Interviewer: What is the target?

Designer: A branched-chain-amino-acid transaminase from Planctomycetia, an enzyme that moves amino groups between branched-chain amino acids and their keto acids. The sequence may be only one domain of it.

Interviewer: These are the sequences, with a 65-residue minibinder as the starting design.
Target: MLLPKYDVSLRLLNSDQSNPTPIALFNEDIVPRGHLHIELDDIGFVMGTTISERLRTFGGQLFQADEHFARLALSLESVGIASVELLSRVQAAAIEIIAHNRALSGTGSDLGLVVLITPGRAATNEPTVLVYSSALPFSEMHRWYSDGVSLQVASHRQVPETCWPSHLKCRSRMHYYLADREARSKQSDARALLLDQQGNVAEASTANLLIYNKNKALVSPRKENILPGISLSVLEKLAAQLGVDFQYADFSAAELMEADEVMLCSTSPSVWAVRECNGQACGAGADGEMVRTLQQGFSDLVGLDIVAQAAELAAR
Starting binder: GEIPEGAVLVMKMTWTEKNEKGELLDVTSNFYYDAKERQIVQESFIYNRKTKKTTRTIAIIKRKS

The two are predicted to dock like this:
């Protein structure tokens, strides 16, 4: 996929920040992180129109930044927000925010980066732009890599593409909230698995799902039924390098239960195993050969052992 | 070199564009943050698919004022 025609030239933001606390972007200004806010009459709050992106660093470098910003551009286009100057501003802010905030925590750790953009308040006709760093959940990722995770199939379905384009990444996540609440009521450590409108597997809350089936293929649900994750596209490329067949196809929860391995992927943990669904063991869990191979492939790509990093930083 | 001492690499971006002659350019830019000068340093490697030549450039991006 070619990047949109956005200009990657950068301009530093107007800022006079000397405070040794975390910084963030609020609209056009670098500010202390604690100064971020959204107005109650902001369309992002009122209508739920909040475009988002989430990146993370590996070794202090933002991973797949070009793909993430290309997806951000497509999301902004879908809601009619002009993106060329705005993307340049966000990218410059991301560089400064990551460098500054990582230096505050010392060496050896990594950060998440969150971009939120709304149409703003109707009265101003100016987008609200927020960019900030976040801690990565190393303790949770360590447990997920070690143990795998549990899924509960939710009664709440994934939003169909007829509501908004499947590639639109936004914070309109009521269905994920309800699905996860249902899942946790049945099993306290479970994450929801949502089905699509036809009853096929779509994705977990905030993570794509894929299986390694009996025919030795990695299979993701079809892109129109999921948010096509940046991590999912990395796994597709890794599969090609390994000579492993990778398919986009419908499959049922029953087919998921018969798969050799079941796994999730998303920005922070890259790829990890599912050990059970609806209280029943599935796949090979955290010791599955394919999930381990893909974790090693991710580690090679980013130049550090992602599993070891989570274990080390969880102990802090 | 041209990369200031102590600058940290934060972001790498890769894209393809066309020059004025219509030739395809594969661009890789490394973005560093130089805390001492509070500036972004953009190091680019520009590969021209037709000529098979790579050009390295350095751009300094400073705050206006």
């Amino acid at each position: 996929m070619l990047l949109p025609k956005y200009d990657v030239s950068l301009r530093l933001l107007n800022s006079d920040q000397s405070n040794p606390t975390p910084i963030a972007l609020f609209n056009e200004d670098i500010v202390p992180r604690g100064h971020l806010h959204i107005e109650l009459d902001d369309i992002g709050f009122v209508m739920g129109t909040t475009i988002s992106e989430r990146l993370r660093t590996f070794g202090g470098q933002l991973f797949q930044a070009d793909e993430h910003f290309a997806r951000l551009a497509l999301s902004l286009e879908s809601v009619g927000i002009a993106s060329v100057e705005l993307l340049s501003r966000v990218q410059a802010a991301a560089i400064e925010i990551i460098a500054h905030n990582r230096a505050l925590s010392g060496t050896g750790s990594d950060l998440g980066l969150v971009v939120l953009i709304t149409p703003g308040r109707a009265a101003t006709n100016e987008p609200t732009v927020l960019v900030y760093s976040s801690a990565l959940p190393f303790s949770e990722m360590h447990r997920w890599y070690s143990d795998g995770v549990s899924l509960q199939v939710a009664s709440h379905r994934q939003v169909p593409e007829t509501c908004w384009p499947s590639h639109l990444k936004c914070r309109s996540r009521m269905h994920y909230y309800l699905a996860d609440r249902e899942a946790r009521s049945k099993q306290s450590d479970a994450r929801a698995l949502l089905l699509d409108q036809q009853g096929n597997v779509a994705e977990a809350s905030t993570a794509n799902l894929l299986i390694y089936n009996k025919n030795k293929a990695l299979v993701s649900p079809r892109k129109e039924n999921i948010l096509p994750g940046i991590s999912l596209s990395v796994l597709e490329k890794l599969a090609a390098q390994l000579g492993v067949d990778f398919q986009y196809a419908d499959f049922s929860a029953a087919e998921l239960m018969e798969a050799d391995e079941v796994m999730l992927c998303s920005t922070s943990p890259s790829v990890w195993a599912v050990r059970e669904c609806n209280g029943q063991a599935c796949g090979a869990g955290a010791d599955g050969e394919m999930v381990r191979t893909l974790q090693q492939g991710f580690s090679d790509l980013v130049g550090l052992d992602i599993v070891a990093q989570a274990a080390e930083l969880a102990a802090r | 070199g041209e990369i200031p001492e102590g600058a940290v690499l934060v972001m790498k971006m890769t894209w393809t564009e066309k020059n004025e002659k219509g030739e395809l350019l594969d661009v890789t830019s490394n973005f560093y943050y130089d805390a001492k000068e509070r500036q972004i340093v953009q190091e680019s490697f520009i590969y021209n698919r037709k000529t098979k030549k790579t050009t390295r450039t350095i751009a300094i991006i400073k705050r206006k004022s």
Where does the binder sit?

Designer: On two target helices, one with A65, D66 and F69, the other running from Q91 to A99, plus the loops at M1–L12 and G60–L62. The binder's strand 1 pairs backbone to backbone with the target's L62 through V10. Its F31, Y33 and I40 lie against the target's I95, and R63 forms a salt bridge with the target's E96. All of this, poses and rankings alike, comes from a structure prediction model; no assay has measured it.

Interviewer: The first mutant combines T14→K on strand 1, R38→Q on strand 3 and K62→Q on strand 4. What happens?

Designer: Predicted binding is about the same, so the starting design remains the working design. T14's backbone hydrogen bond to the target's D66 gives way to a light touch from K14. R38 only grazes the target's L12, S15 and D16, and Q38 holds nothing steadily; position 62 has no steady contact either way. Probably little changes because little was held there.

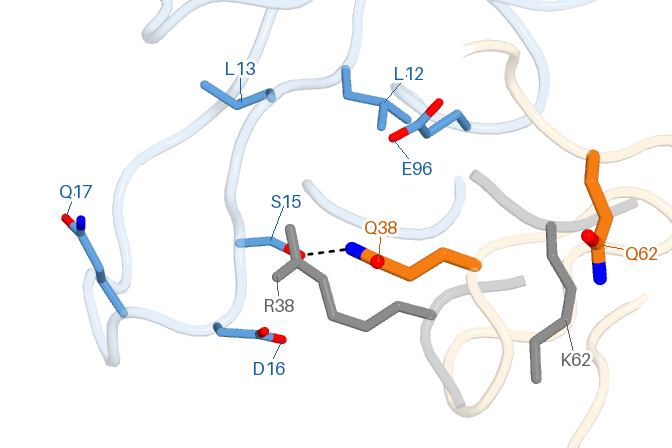
R38→Q and K62→Q near the target's L12, D16 and E96, with the old side chains gray, the new ones orange and the target's residues blue. The close-ups each come from a single predicted structure, whose polar contacts are dashed; a bond that most other predictions lack is treated as absent in the text.

Interviewer: Now V10→I on strand 1, with F31→L and Y33→Q on strand 2.

Designer: This mutant ranks far worse, and the working design stands. V10 packs on the target's I95 and I98, F31 on I95, and Y33 on I95, E96 and A99. With the changes, the model finds no placement it trusts. Losing two aromatic rings beside I95 may be part of it, but the three changes can't be separated.

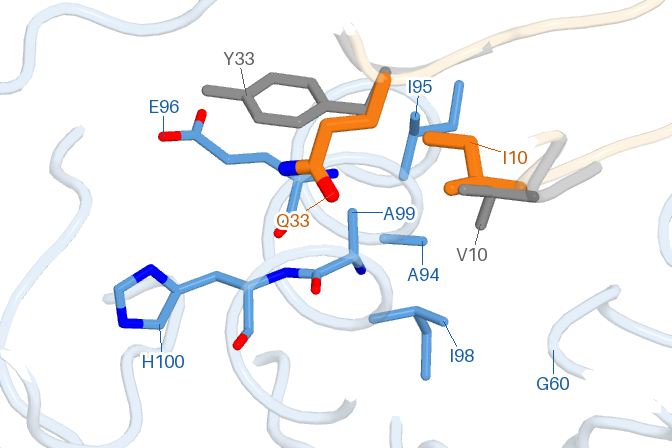
V10→I and Y33→Q laid onto the earlier design's pose, near the target's I95, E96, I98 and A99.

Interviewer: What about I40→L on strand 3, with I61→M and R63→L on strand 4?

Designer: The modelled interaction gets stronger, and this mutant becomes the working design. L40 keeps I40's contacts with the target's A92 and I95. M61 reaches the target's D7 and V8, where I61 held nothing steadily. L63 gives up the salt bridge but packs on the target's L10 and E96. Meanwhile the binder's unchanged R38 forms its own salt bridge with E96, and its side chain hydrogen-bonds to L10's backbone. My inference is that R38 makes up for the lost charge pair.

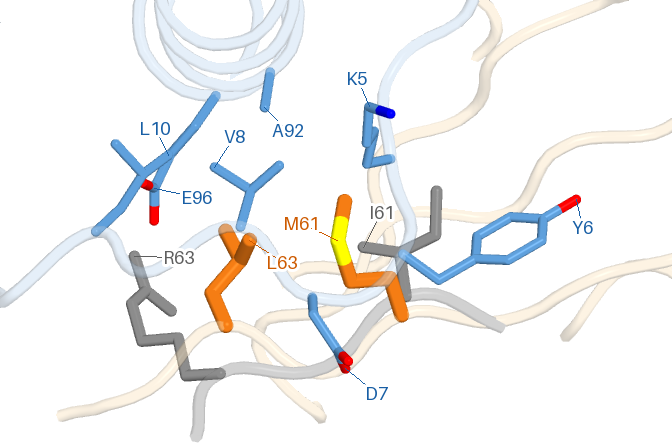
R63→L and I61→M, with the old binder laid onto the new pose, near the target's D7, V8, L10 and E96.

Interviewer: Next, E17→R on strand 1, Q42→F on strand 3 and M61→Y on strand 4.

Designer: Predicted affinity falls sharply, so nothing is carried forward. E17 has no steady contact to lose, and Q42 only brushes the target's L3 and P4. M61 does pack on D7 and V8. The new pose is too uncertain to read; the bulk of two added rings might be hard to fit, but that is a guess.

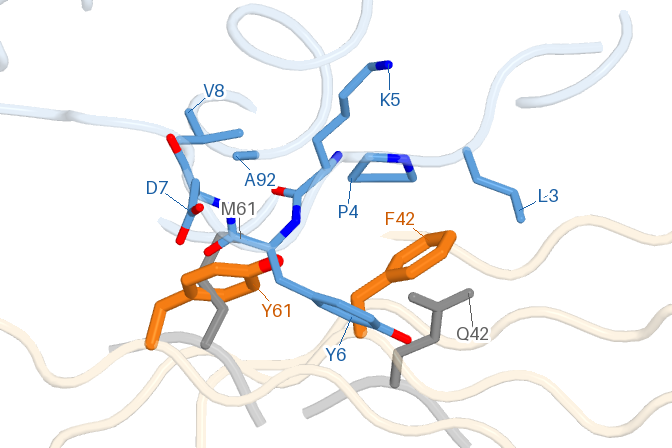
M61→Y and Q42→F laid onto the earlier design's pose, near the target's P4, D7 and V8.

Interviewer: V10→W and W15→L on strand 1, with F31→L on strand 2?

Designer: Far weaker predicted binding, and the working design stays. Three contacts are at stake: V10 with the target's L62, I95 and I98, W15 with M1, and F31 with I95. The model can't place this mutant reliably. Tryptophan is much larger than valine and may crowd the helix, though the other two changes could matter as much.

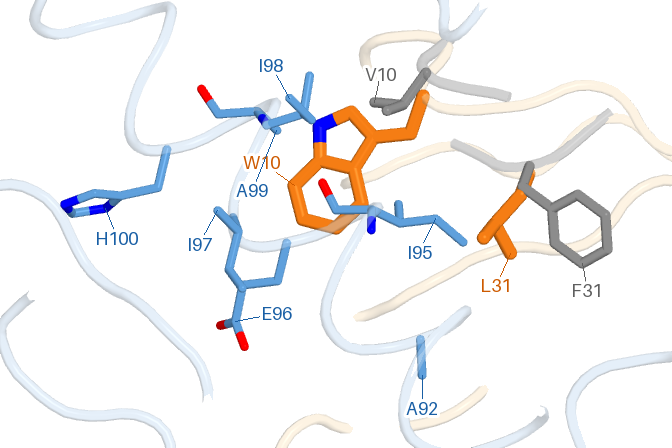
V10→W and F31→L laid onto the earlier design's pose, near the target's I95, I98 and A99.

Interviewer: Then F31→Y on strand 2, L40→I on strand 3 and M61→I on strand 4.

Designer: This one ranks better and becomes the working design. Y31 still packs on the target's I95, and I40 on A92 and I95. I61 keeps V8 but drops D7. The gain appears next door, at the binder's K62: its backbone now hydrogen-bonds to D7 and pairs with V8's backbone, and the residue packs on D7. That firmer strand edge plausibly explains the improvement, but no single change can be credited.

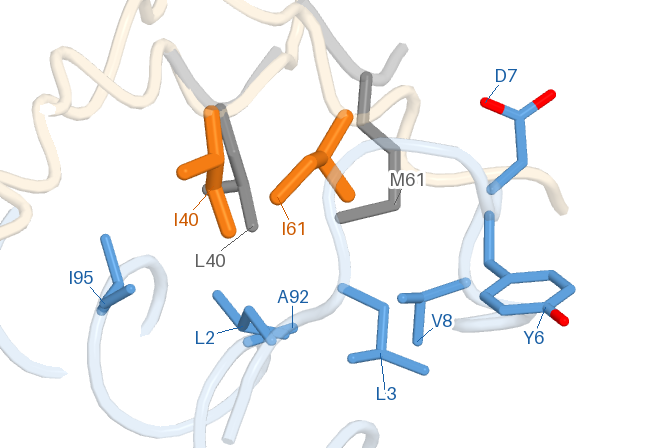
M61→I and L40→I near the target's D7, V8, A92 and I95.

Interviewer: Y33→F on strand 2, R38→K on strand 3 and I60→L on strand 4?

Designer: The changes are predicted to weaken binding, so they are dropped. F33 keeps its packing on the target's I95, E96 and A99 but loses Y33's hydrogen bond to E96. K38 holds none of R38's contacts: the salt bridge with E96, the bond to L10's backbone and the packing on L12. Position 60 touches nothing steadily before or after, and K62's contacts with D7 and V8 vanish. Lysine keeps the positive charge, so I infer that charge alone doesn't replace arginine here.

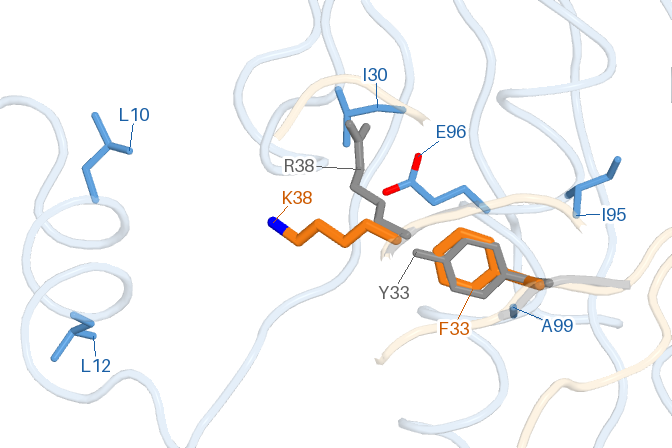
Y33→F and R38→K near the target's L10, L12, I95 and E96.

Interviewer: V10→E on strand 1, Q42→N on strand 3 and A59→L on strand 4.

Designer: Much worse in the ranking; the working design is unchanged. E10 still pairs with the backbone of the target's L62 and packs on I95, but trades I98 for A99. N42 loses Q42's faint touches on L2, L3 and P4, while L59 packs on K5. A likely reason is the negative charge placed against greasy I95, with the other changes still in play.

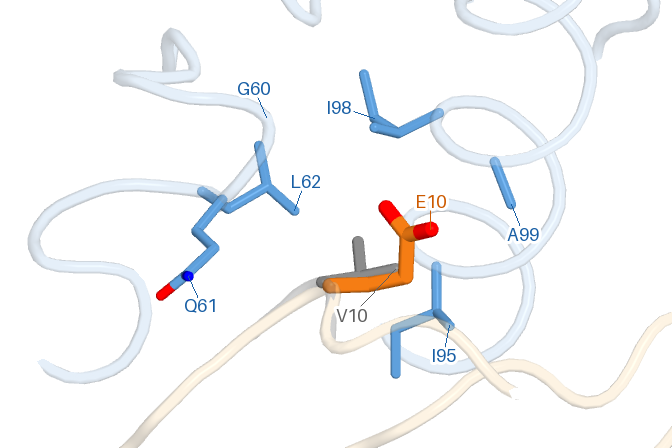
V10→E near the target's L62, I95, I98 and A99.

Interviewer: And L9→R with M11→R on strand 1, plus K64→H in the end loop?

Designer: The modelled interaction gets far weaker, and the mutant is set aside. L9 packs on the target's Q61, M11 on L62, A65 and I95, and K64 pairs with V8's backbone. None of these can be traced in the mutant, whose pose is unreliable. Charged arginine probably suits M11's greasy surroundings poorly.

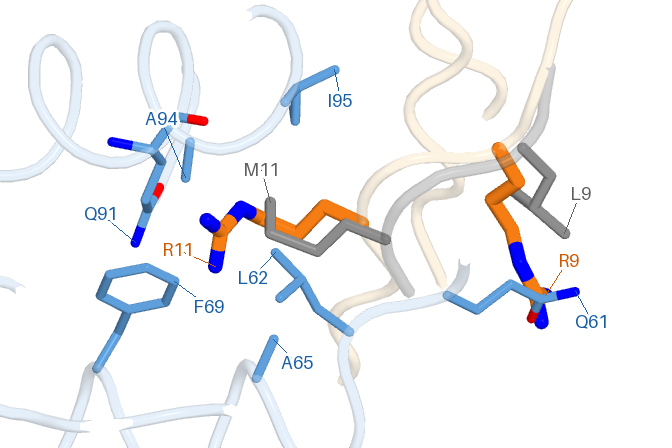
M11→R and L9→R laid onto the earlier design's pose, near the target's Q61, L62, A65 and I95.

Interviewer: L9→P and M13→F on strand 1, with I40→R on strand 3.

Designer: A steep drop in predicted affinity, so the working design holds. Yet P9 still packs on the target's Q61, and F13 adds A65 and Q91 to M13's contacts with D66 and F69. R40 keeps A92 and I95, and its side chain bonds to Y6's backbone. What disappears is K62's set of contacts with D7 and V8. That loss may matter, but the contacts don't fully explain so large a fall.

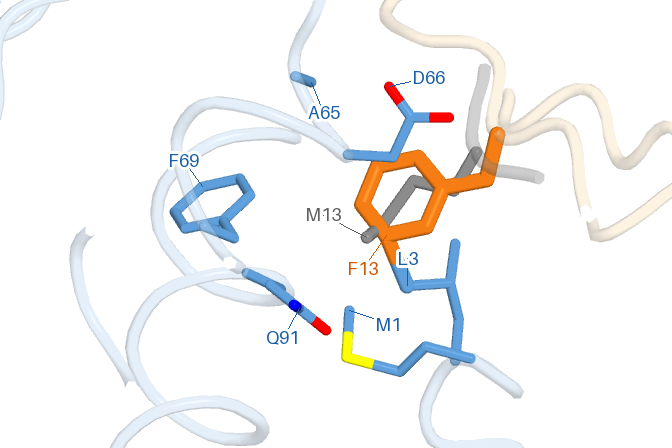
M13→F near the target's A65, D66, F69 and Q91.

Interviewer: What do Q42→H on strand 3, and I61→M with L63→Q on strand 4, do?

Designer: They rank far worse together, and the working design stays put. H42 packs on the target's P4. M61 makes only light touches, including on V8. Q63's side chain bonds to L10's backbone and still packs on L10, but its contact with E96 goes, as do K62's with D7 and V8. Polar glutamine may suit this spot less than leucine. M61 sat in an earlier improvement, so it isn't a clear culprit.

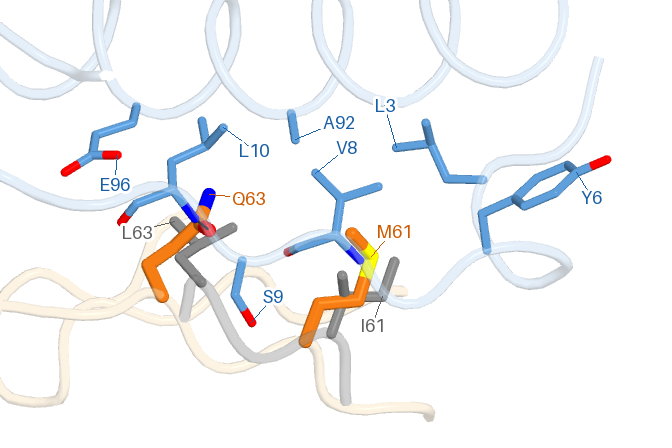
L63→Q and I61→M near the target's V8, L10, A92 and E96.

Interviewer: V10→A on strand 1, with A59→L and L63→F on strand 4?

Designer: Predicted binding is far weaker, so none of these is kept. A10 retains the backbone pairing with the target's L62 and the packing on I95, but not on I98. L59 finds no steady contact. F63 leaves L10 for A92 while staying on E96. R38 loses its bond to L10's backbone, and K62 its contacts with D7. Alanine's small side chain likely fills less space beside the helix, though that is only one of several losses.

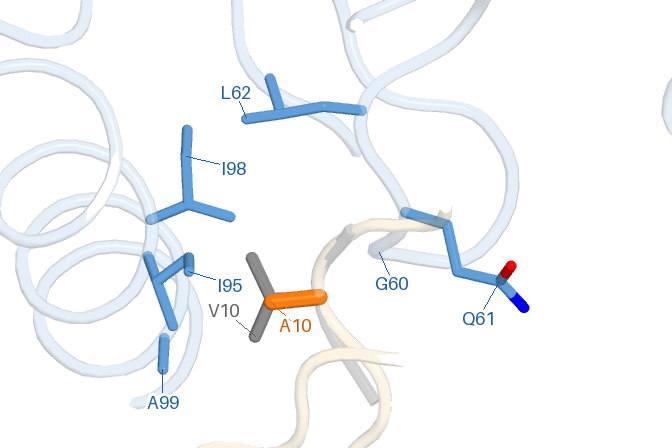
V10→A near the target's L62, I95, I98 and A99.

Interviewer: V10→S and T14→H on strand 1, plus L63→N on strand 4.

Designer: Again a large fall in the ranking, with the working design untouched. V10 and L63 supply packing on the target's I95, I98, L10 and E96, and T14's backbone bonds to D66. The mutant has no dependable pose. Swapping two greasy side chains for polar ones could explain it, but H14 can't be ruled out.

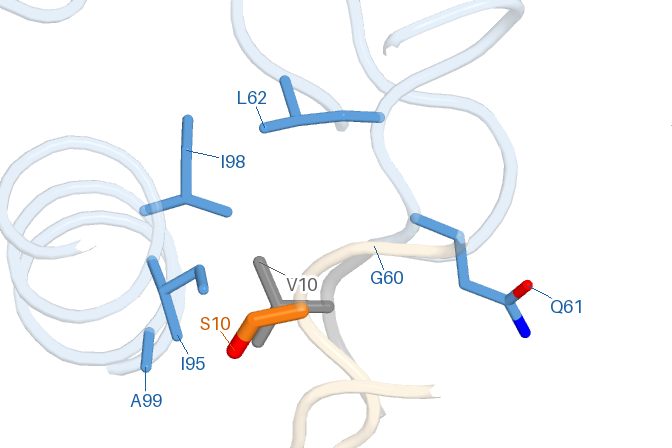
V10→S laid onto the earlier design's pose, near the target's L62, I95 and I98.

Interviewer: L9→K and M11→I on strand 1, with Y31→R on strand 2?

Designer: Binding is predicted to weaken greatly, and the working design remains. L9 packs on the target's Q61, M11 on L62, A65 and I95, and Y31 on I95. The model settles on no convincing arrangement for the replacements. Two new positive charges, one facing I95, are a plausible cause; M11→I is milder, but it isn't tested alone.

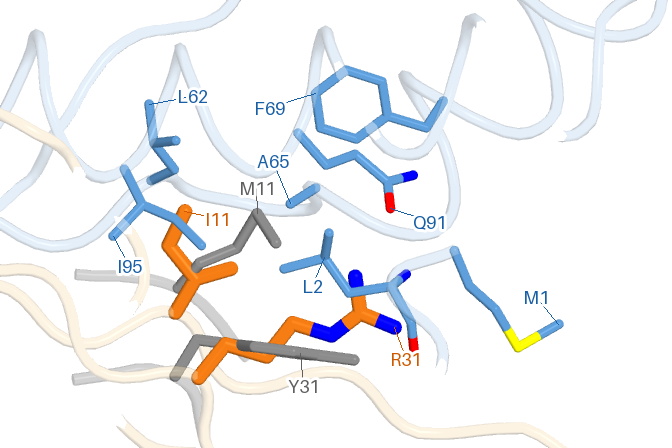
Y31→R and M11→I laid onto the earlier design's pose, near the target's L62, A65 and I95.

Interviewer: Which design finishes best?

Designer: The mutant with F31→Y, L40→I and M61→I, built on the earlier improvement. Since positions 40 and 61 return to isoleucine, it differs from the start only by F31→Y and R63→L. It ranks better than the start, with a confident predicted interface.
Final binder: GEIPEGAVLVMKMTWTEKNEKGELLDVTSNYYYDAKERQIVQESFIYNRKTKKTTRTIAIIKLKS

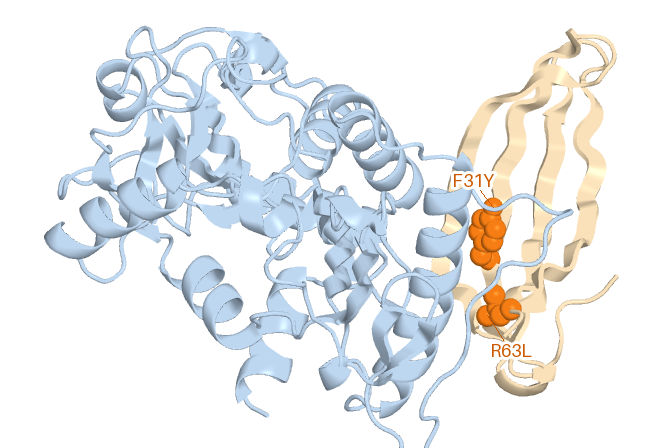
The whole final complex, with the target pale blue, the binder pale orange and the side chains that differ from the start as orange spheres.

Interviewer: So what does this target want from a binder?

Designer: The predictions favor a greasy, well-fitted face against the target's I95 helix. Valine is the safest choice at binder position 10: isoleucine, tryptophan, glutamate, alanine and serine all appear in far weaker mutants, though always with other changes. M11 also belongs to this face, and neither arginine nor isoleucine fares well there in combination. Position 31 favors an aromatic, tyrosine or phenylalanine, and position 40 accepts isoleucine or leucine.

Around that face, polar ties matter. Y33 and R38 both reach the target's E96, and the predictions favor keeping them, although R38→Q costs little in the starting design, before that tie forms. Leucine at 63 looks better than glutamine, asparagine or phenylalanine, and strand 4 should stay free to pair with the target's D7 and V8.

What to avoid is charge against I95 and trust in contact gains alone: F13 and R40 add contacts in a mutant that ranks far worse. Because every mutant mixes changes, these are leanings to test one at a time.